# Single edits to a nanobody against a probable dihydroneopterin aldolase

The target is the probable dihydroneopterin aldolase of *Chlamydia muridarum*.

Target sequence: MYRLDVTNFRVWVSIGVSEQERYHKQPILVSVSLVFREEPKVCSTDEISDGICYAALVSLIEQTAANHPCALLERLAKVLLEKLEESLAQFVCKIDLRVSKERPPIPNLLSPVSFSISKEVP

Starting nanobody, numbered sequentially along the chain: QWQLVESGGGLVQAGGSLRLSCTASGFTFSIYNMGWYRQTAGNEREWVAFITPGGSTNYADSVKGRFTISRDNAKNTVYLQMNSLKPEDTAVYYCAAALTVGYLSDPRYYKYWGQGTPVTVSS

The two are predicted to dock like this:
């Protein structure tokens, strides 16, 4: 099994149920796990162009989130997953995505609120 | 409906400079990786450079240090500044767009292509 993980990448997004909450961008942590269909070519060639461009991956996440203001974390996760699948379907058989709100506005909740999707890619 | 239109090609003396532009429409430019390719008659297209939506760049060894790719997401435009031009840089230059985040120097993964702008570098 060949897997690539990008963990806790911070994106600034317009998200929240109220208009007041959405007015200022909030930090959301995004984690992505990719399971490859086969050994990535870069494993053999050591050529940067023979694998996933991490800068392109994080840019896709940032720009997709910027283009889709959402009320709910679950909706943001769904939108991101759809674009990741469109971008990566040729290379990966599974995508795991987690989005986390580090400081939810809930008194006494000390930990982030997270939503995760796991999708097998046909 | 989608369109990529290159401009800025032409004839230039060796050692000179040109700036190519490519303007996009009909797709969400801000999430696409943009690349430049070039082709001489009878040869396969050669990758020149790519730029990610966030501005990270990569270049073919043959142009590194002489060419600069840049983008302006507000104008849906990608640029290629070509300095210290050599006769070997003579080609038709194409811009291309890819949503994929892997293998960005491989033309098979670029979905949208321009018609090309010819560049001739004379001795």
């Amino acid at each position: 099994m060949y897997r690539l993980d990008v963990t806790n990448f911070r994106v600034w997004v317009s998200i929240g149920v109220s208009e007041q909450e959405r007015y200022h961008k909030q930090p959301i942590l995004v984690s992505v796990s990719l399971v490859f269909r086969e050994e990535p070519k870069v494993c053999s060639t050591d050529e940067i162009s023979d694998g996933i461009c991490y800068a392109a991956l994080v840019s896709l996440i940032e720009q997709t989130a910027a283009n889709h203001p959402c009320a709910l974390l679950e909706r943001l996760a769904k939108v991101l997953l759809e674009k990741l699948e469109e971008s990566l379907a040729q290379f990966v058989c599974k995508i795991d995505l987690r989005v986390s709100k580090e400081r939810p506005p809930i008194p006494n909740l000390l930990s982030p609120v997270s939503f995760s999707i796991s999708k097998e890619v046909p | 409906q989608w369109q990529l239109v290159e401009s800025g090609g032409g004839l230039v003396q060796a050692g000179g400079s040109l700036r190519l532009s490519c303007t996009a429409s009909g797709f969400t430019f801000s999430i696409y990786n943009m690349g430049w390719y070039r082709q001489t008659a009878g040869n396969e297209r050669e990758w020149v450079a790519f730029i990610t939506p966030g501005g990270s760049t990569n270049y073919a060894d043959s142009v590194k240090g002489r060419f600069t790719i840049s983008r302006d997401n507000a104008k849906n435009t990608v640029y290629l500044q070509m300095n210290s031009l050599k006769p070997e840089d003579t080609a038709v230059y194409y811009c291309a767009a890819a949503l994929t985040v892997g293998y960005l120097s491989d033309p098979r993964y670029y979905k949208y292509w321009g018609q090309g702008t010819p560049v001739t570098v004379s001795s």

All structures and binding effects described here are computational predictions that only experiments could confirm.

## 1. Mutant I31E

Replacing I31 in CDR1 with glutamate leaves predicted affinity about the same. Isoleucine rests against target L60, Q63 and K83. Glutamate gives up L60 but keeps Q63, hydrogen-bonds to target N67 and H68, and forms a salt bridge with K83. The polar gains may simply offset the lost hydrophobic contact. The starting design is retained.

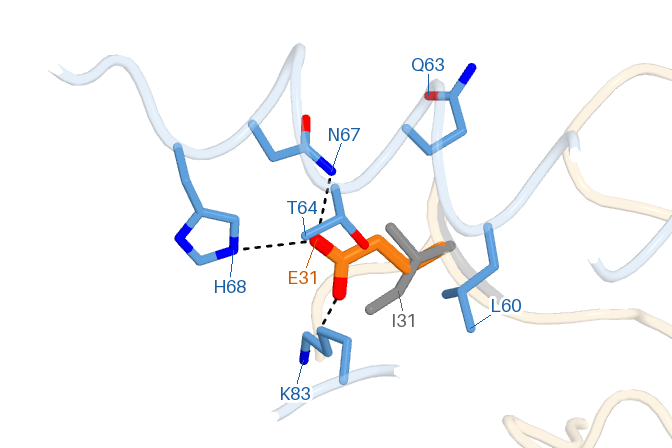
I31E, with the old side chain in gray, the new one in orange, and target residues including L60, N67, H68 and K83 in blue. Dashes in these pictures mark polar contacts in a single prediction; the text follows the consensus of the predictions, so the two can differ.

## 2. Mutant I31Q

With glutamine at the same position, the nanobody is predicted to bind worse. The new residue cannot be placed reliably, so no contacts explain the result. Glutamine may sacrifice isoleucine's hydrophobic packing without supplying a charge to pair with target K83. The edit is dropped.

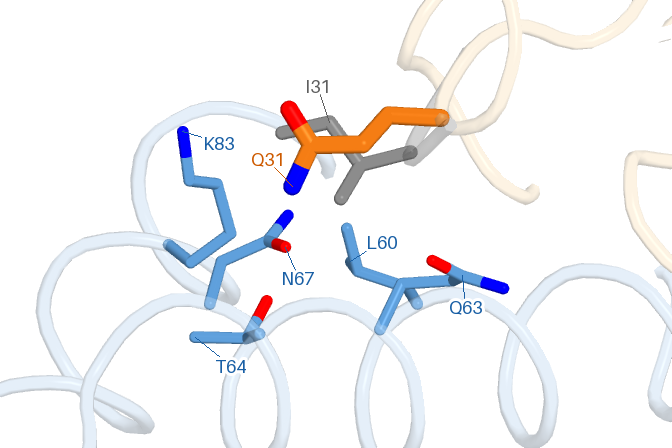
I31Q beside target L60, Q63, N67 and K83.

## 3. Mutant S56W

The CDR2 edit S56W comes out ahead in the prediction. Serine only grazes target A55, whereas tryptophan lies against both A55 and C53. Its broad indole ring probably covers nonpolar surface that serine leaves exposed. Elsewhere, binder Y103 gains a hydrogen bond to the backbone of target K41. This mutant becomes the best design so far.

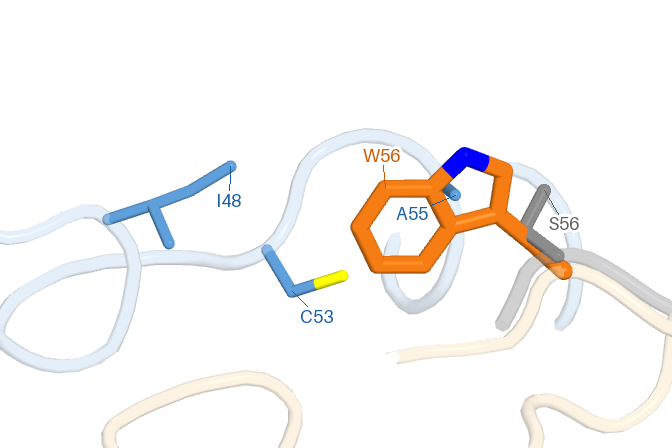
S56W with target I48, C53 and A55.

## 4. Mutant L99P

Proline in place of L99 in CDR3 gives a poorer predicted binder. The backbone hydrogen bond to target S87 survives, but leucine's packing against E86 and S87 disappears. Among other shifts, neighbouring binder T100 loses its own hydrogen bond to S87, suggesting that the rigid proline also disturbs the loop. Leucine stays.

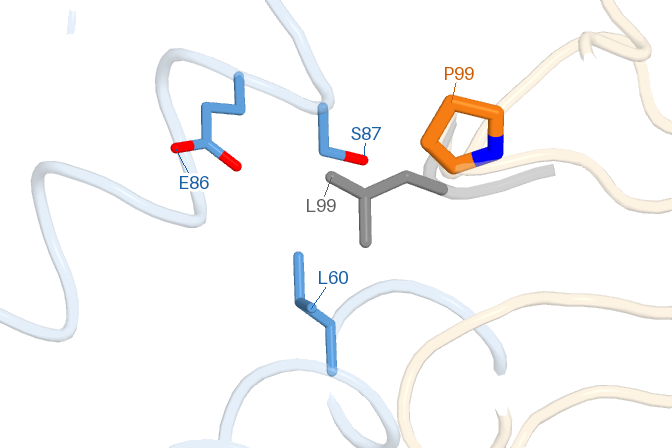
L99P near target L60, E86 and S87.

## 5. Mutant Y103V

Predicted affinity is far lower when Y103 in CDR3 becomes valine. Tyrosine contacts target K41, D50 and F91, hydrogen-bonds to the backbones of K41 and D50, and pairs its main chain with that of G51. The mutant yields no dependable binding geometry. Short, β-branched valine may lack the necessary reach or strain the backbone pairing, and it is not kept.

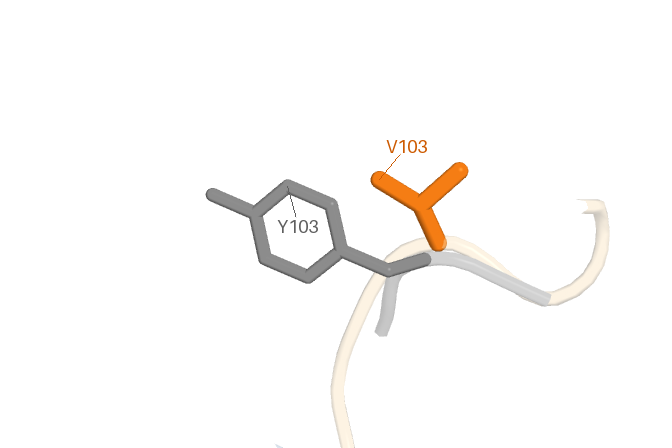
Y103V, with the old binder overlaid on the new pose and no target residue near enough to draw.

## 6. Mutant F50S

F50S, in CDR2, falls far behind in the prediction. Phenylalanine sits against target C53, which binder W56 and L104 also touch. The serine mutant's placement is uncertain, but removing the ring plausibly leaves a gap in this hydrophobic cluster. F50 is retained.

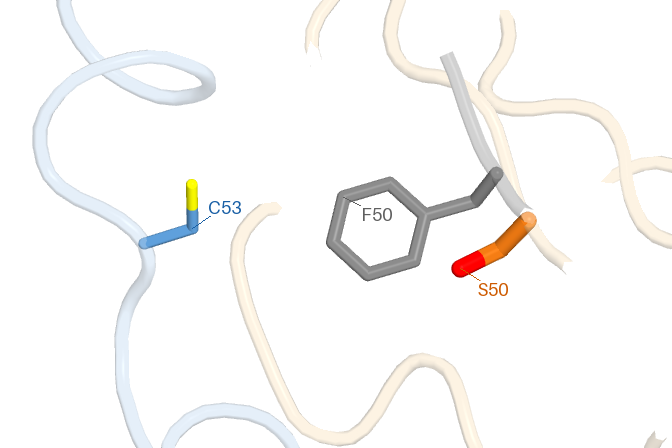
F50S and target C53.

## 7. Mutant T28N

Changing T28 in CDR1 to asparagine makes no appreciable difference to predicted binding. Both residues merely brush target N67, consistent with a peripheral position that accepts either small polar side chain. The best design so far still carries only S56W.

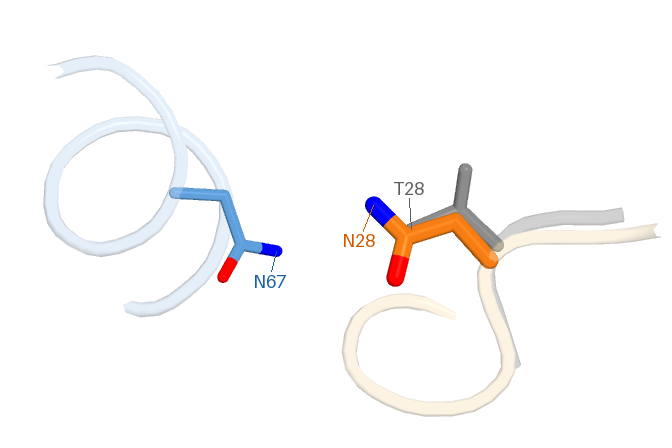
T28N next to target N67.

## 8. Mutant T100I

The CDR3 mutant T100I is predicted to bind worse. Threonine's hydroxyl hydrogen-bonds to the backbone of target S87. Isoleucine cannot do so and leans on target F91 instead, while binder I31, L99 and V101 each lose a packing contact. The hydroxyl therefore seems to help position the loop, and threonine is kept.

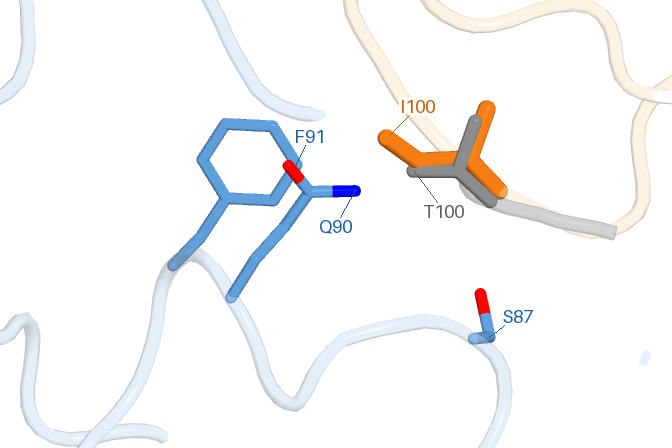
T100I with target S87, Q90 and F91.

## 9. Mutant T52I

Isoleucine at binder position 52, in CDR2, comes out about level in the prediction. It preserves threonine's contacts with target A55 and A56 and adds S59. However, binder Y103 loses its hold on target K41, and binder S105 loses a hydrogen bond to target S49. These changes may cancel, and the edit is not carried forward.

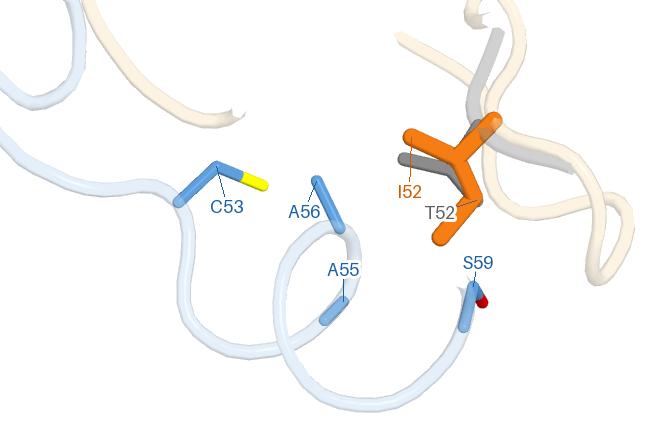
T52I alongside target C53, A55, A56 and S59.

## 10. Mutant I31E

Made this time in the presence of S56W, I31E gives a better predicted binder. Glutamate again trades the contact with target L60 for a salt bridge to K83 and a hydrogen bond to N67, while still touching Q63. Binder W56 now reaches target I48, and binder L99 gains packing against target K83 while losing it against S87.

The contrast with mutant 1 suggests that the value of this edit depends on the rest of the binder, although the contacts do not establish why. I31E/S56W becomes the best design so far.

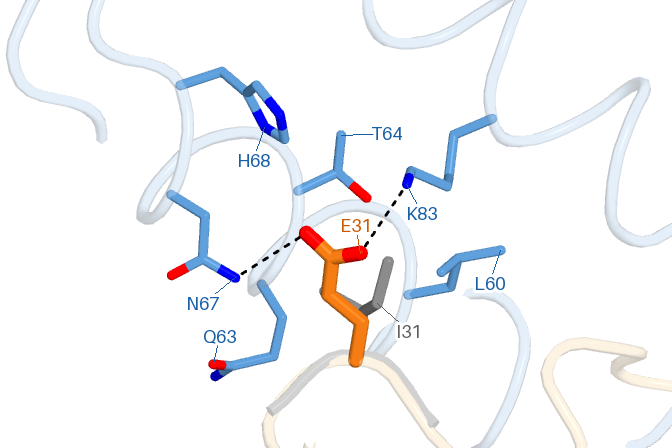
I31E among target L60, Q63, N67, H68 and K83.

## 11. Mutant G54Q

G54Q, in CDR2, is predicted to bind far worse. Glycine's backbone hydrogen-bonds to target S59, and no trustworthy arrangement emerges with glutamine. The loop may need a conformation that favors glycine, or there may be no room for a side chain so near the target helix. Glycine stays.

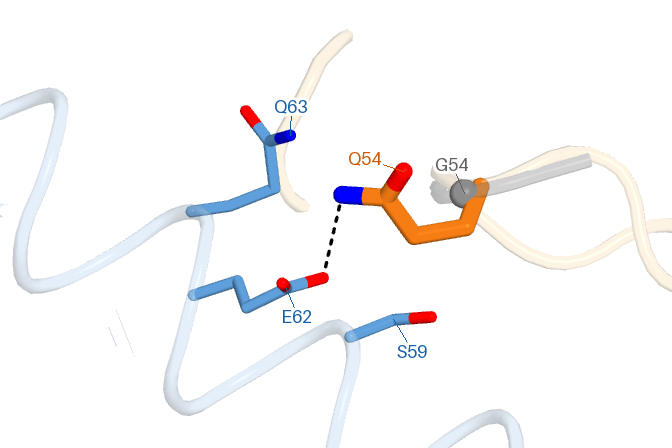
G54Q near target S59, E62 and Q63.

## 12. Mutant W56V

Predicted affinity is lower with valine in place of binder W56. Tryptophan spans target I48, C53 and A55, while valine reaches only A55. The CDR3 hydrogen bonds to target K41 and S49 are also lost. Since both serine and valine trail tryptophan, side-chain area appears to matter here, beyond hydrophobicity alone. W56 is retained.

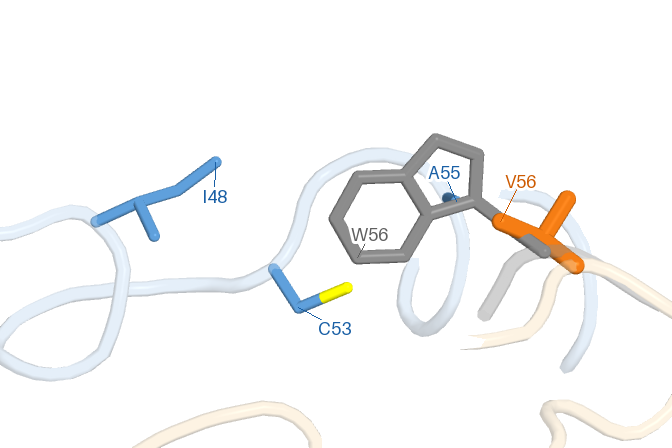
W56V beside target I48, C53 and A55.

## 13. Mutant E31L

E31L comes out behind in the prediction. Leucine fits against target L60, Q63, T64 and K83, but forfeits the salt bridge to K83 and the hydrogen bond to N67. With binder W56 present, glutamate thus outperforms both isoleucine and leucine, probably because charge pairing is worth more here than added nonpolar contact. Glutamate is kept.

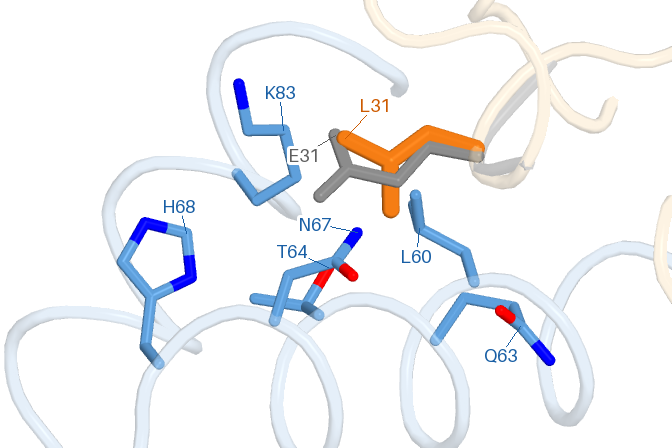
E31L with target L60, Q63, T64, N67 and K83.

## 14. Mutant S30G

Reducing S30 in CDR1 to glycine produces a much poorer predicted binder. Serine hydrogen-bonds to target N67, whereas glycine makes only glancing contact with Q63. New contacts from binder E31 to target N67 and H68 do not make up the difference. One hydrogen bond may not explain so large a drop, and greater loop flexibility could contribute. The edit is discarded.

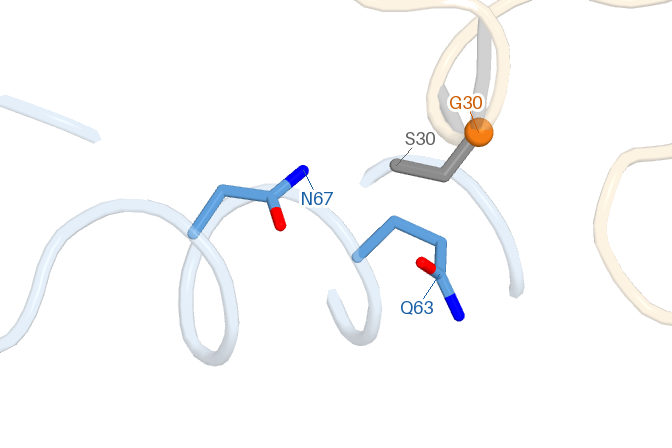
S30G next to target Q63 and N67.

## 15. Mutant T52W

With tryptophan replacing binder T52, predicted affinity is much lower. Threonine nestles against target A55 and A56, but the mutant has no reliably modelled position. As isoleucine is tolerated here, the likely problem is that the indole is too bulky for the space. Threonine remains.

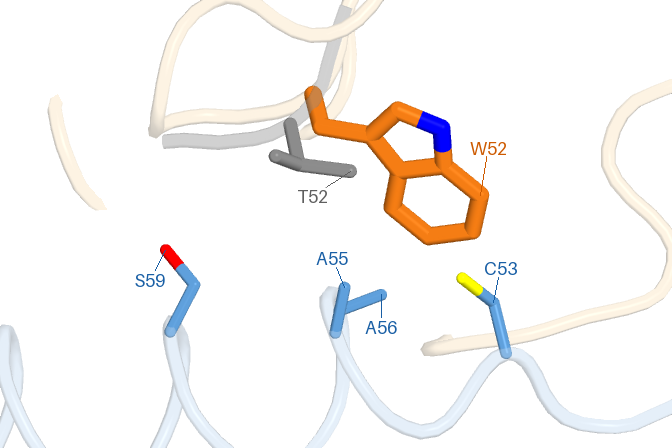
T52W with target C53, A55, A56 and S59.

## 16. Mutant Y103Q

The CDR3 mutant Y103Q is predicted to bind better. Glutamine keeps the packing against target K41, D50 and F91 and the main-chain hydrogen bond with G51, although packing on G51 and the bond to the K41 backbone are lost. Elsewhere, binder S30 gains a hydrogen bond to target Q63, and binder L99 reaches target L60.

The local contacts alone do not explain the gain. A flexible side chain with more reach than valine may preserve this site while letting other parts of the interface settle. The edit is carried forward.

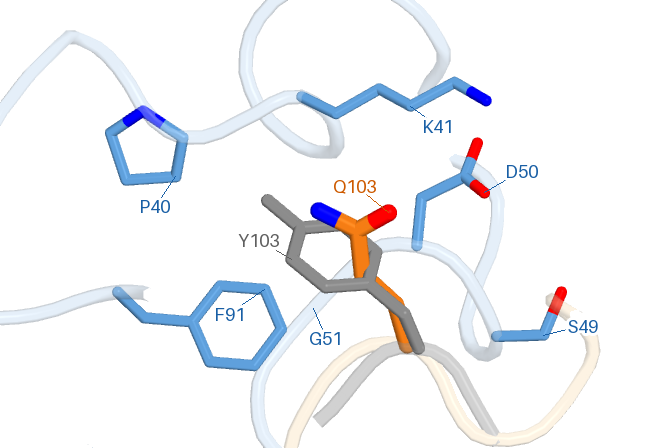
Y103Q among target K41, D50, G51 and F91.

## Final design and target preferences

The best design overall is I31E/S56W/Y103Q, which is predicted to bind far better than the starting nanobody and has a confidently modelled interface.

Final sequence: QWQLVESGGGLVQAGGSLRLSCTASGFTFSEYNMGWYRQTAGNEREWVAFITPGGWTNYADSVKGRFTISRDNAKNTVYLQMNSLKPEDTAVYYCAAALTVGQLSDPRYYKYWGQGTPVTVSS

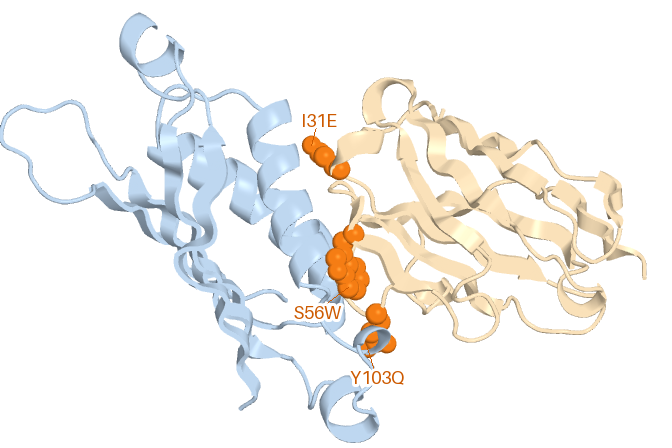
The final complex, with the target in pale blue, the binder in pale orange and the side chains changed by I31E/S56W/Y103Q as orange spheres.

In CDR1, the predictions favor polar partners for target Q63, N67 and K83: a hydroxyl at binder position 30 and, alongside W56, a carboxylate at 31. In CDR2, they favor large aromatic residues at 50 and 56 to cover the target patch of I48, C53 and A55, with a modest side chain at 52 and glycine at 54.

In CDR3, they favor leucine at 99 for packing, threonine at 100 to bond with the backbone of target S87, and a side chain at 103 long enough to reach target K41, D50 and F91, with glutamine preferred to tyrosine. Binder V101 appears central, touching target I52, A56, L57, L60 and L88, although no mutant tests it.

The predictions argue against removing the binder's hydroxyls at 30 and 100, shrinking the aromatics at 50 and 56, or introducing glutamine or leucine at 31, tryptophan at 52, glutamine at 54, proline at 99 or valine at 103.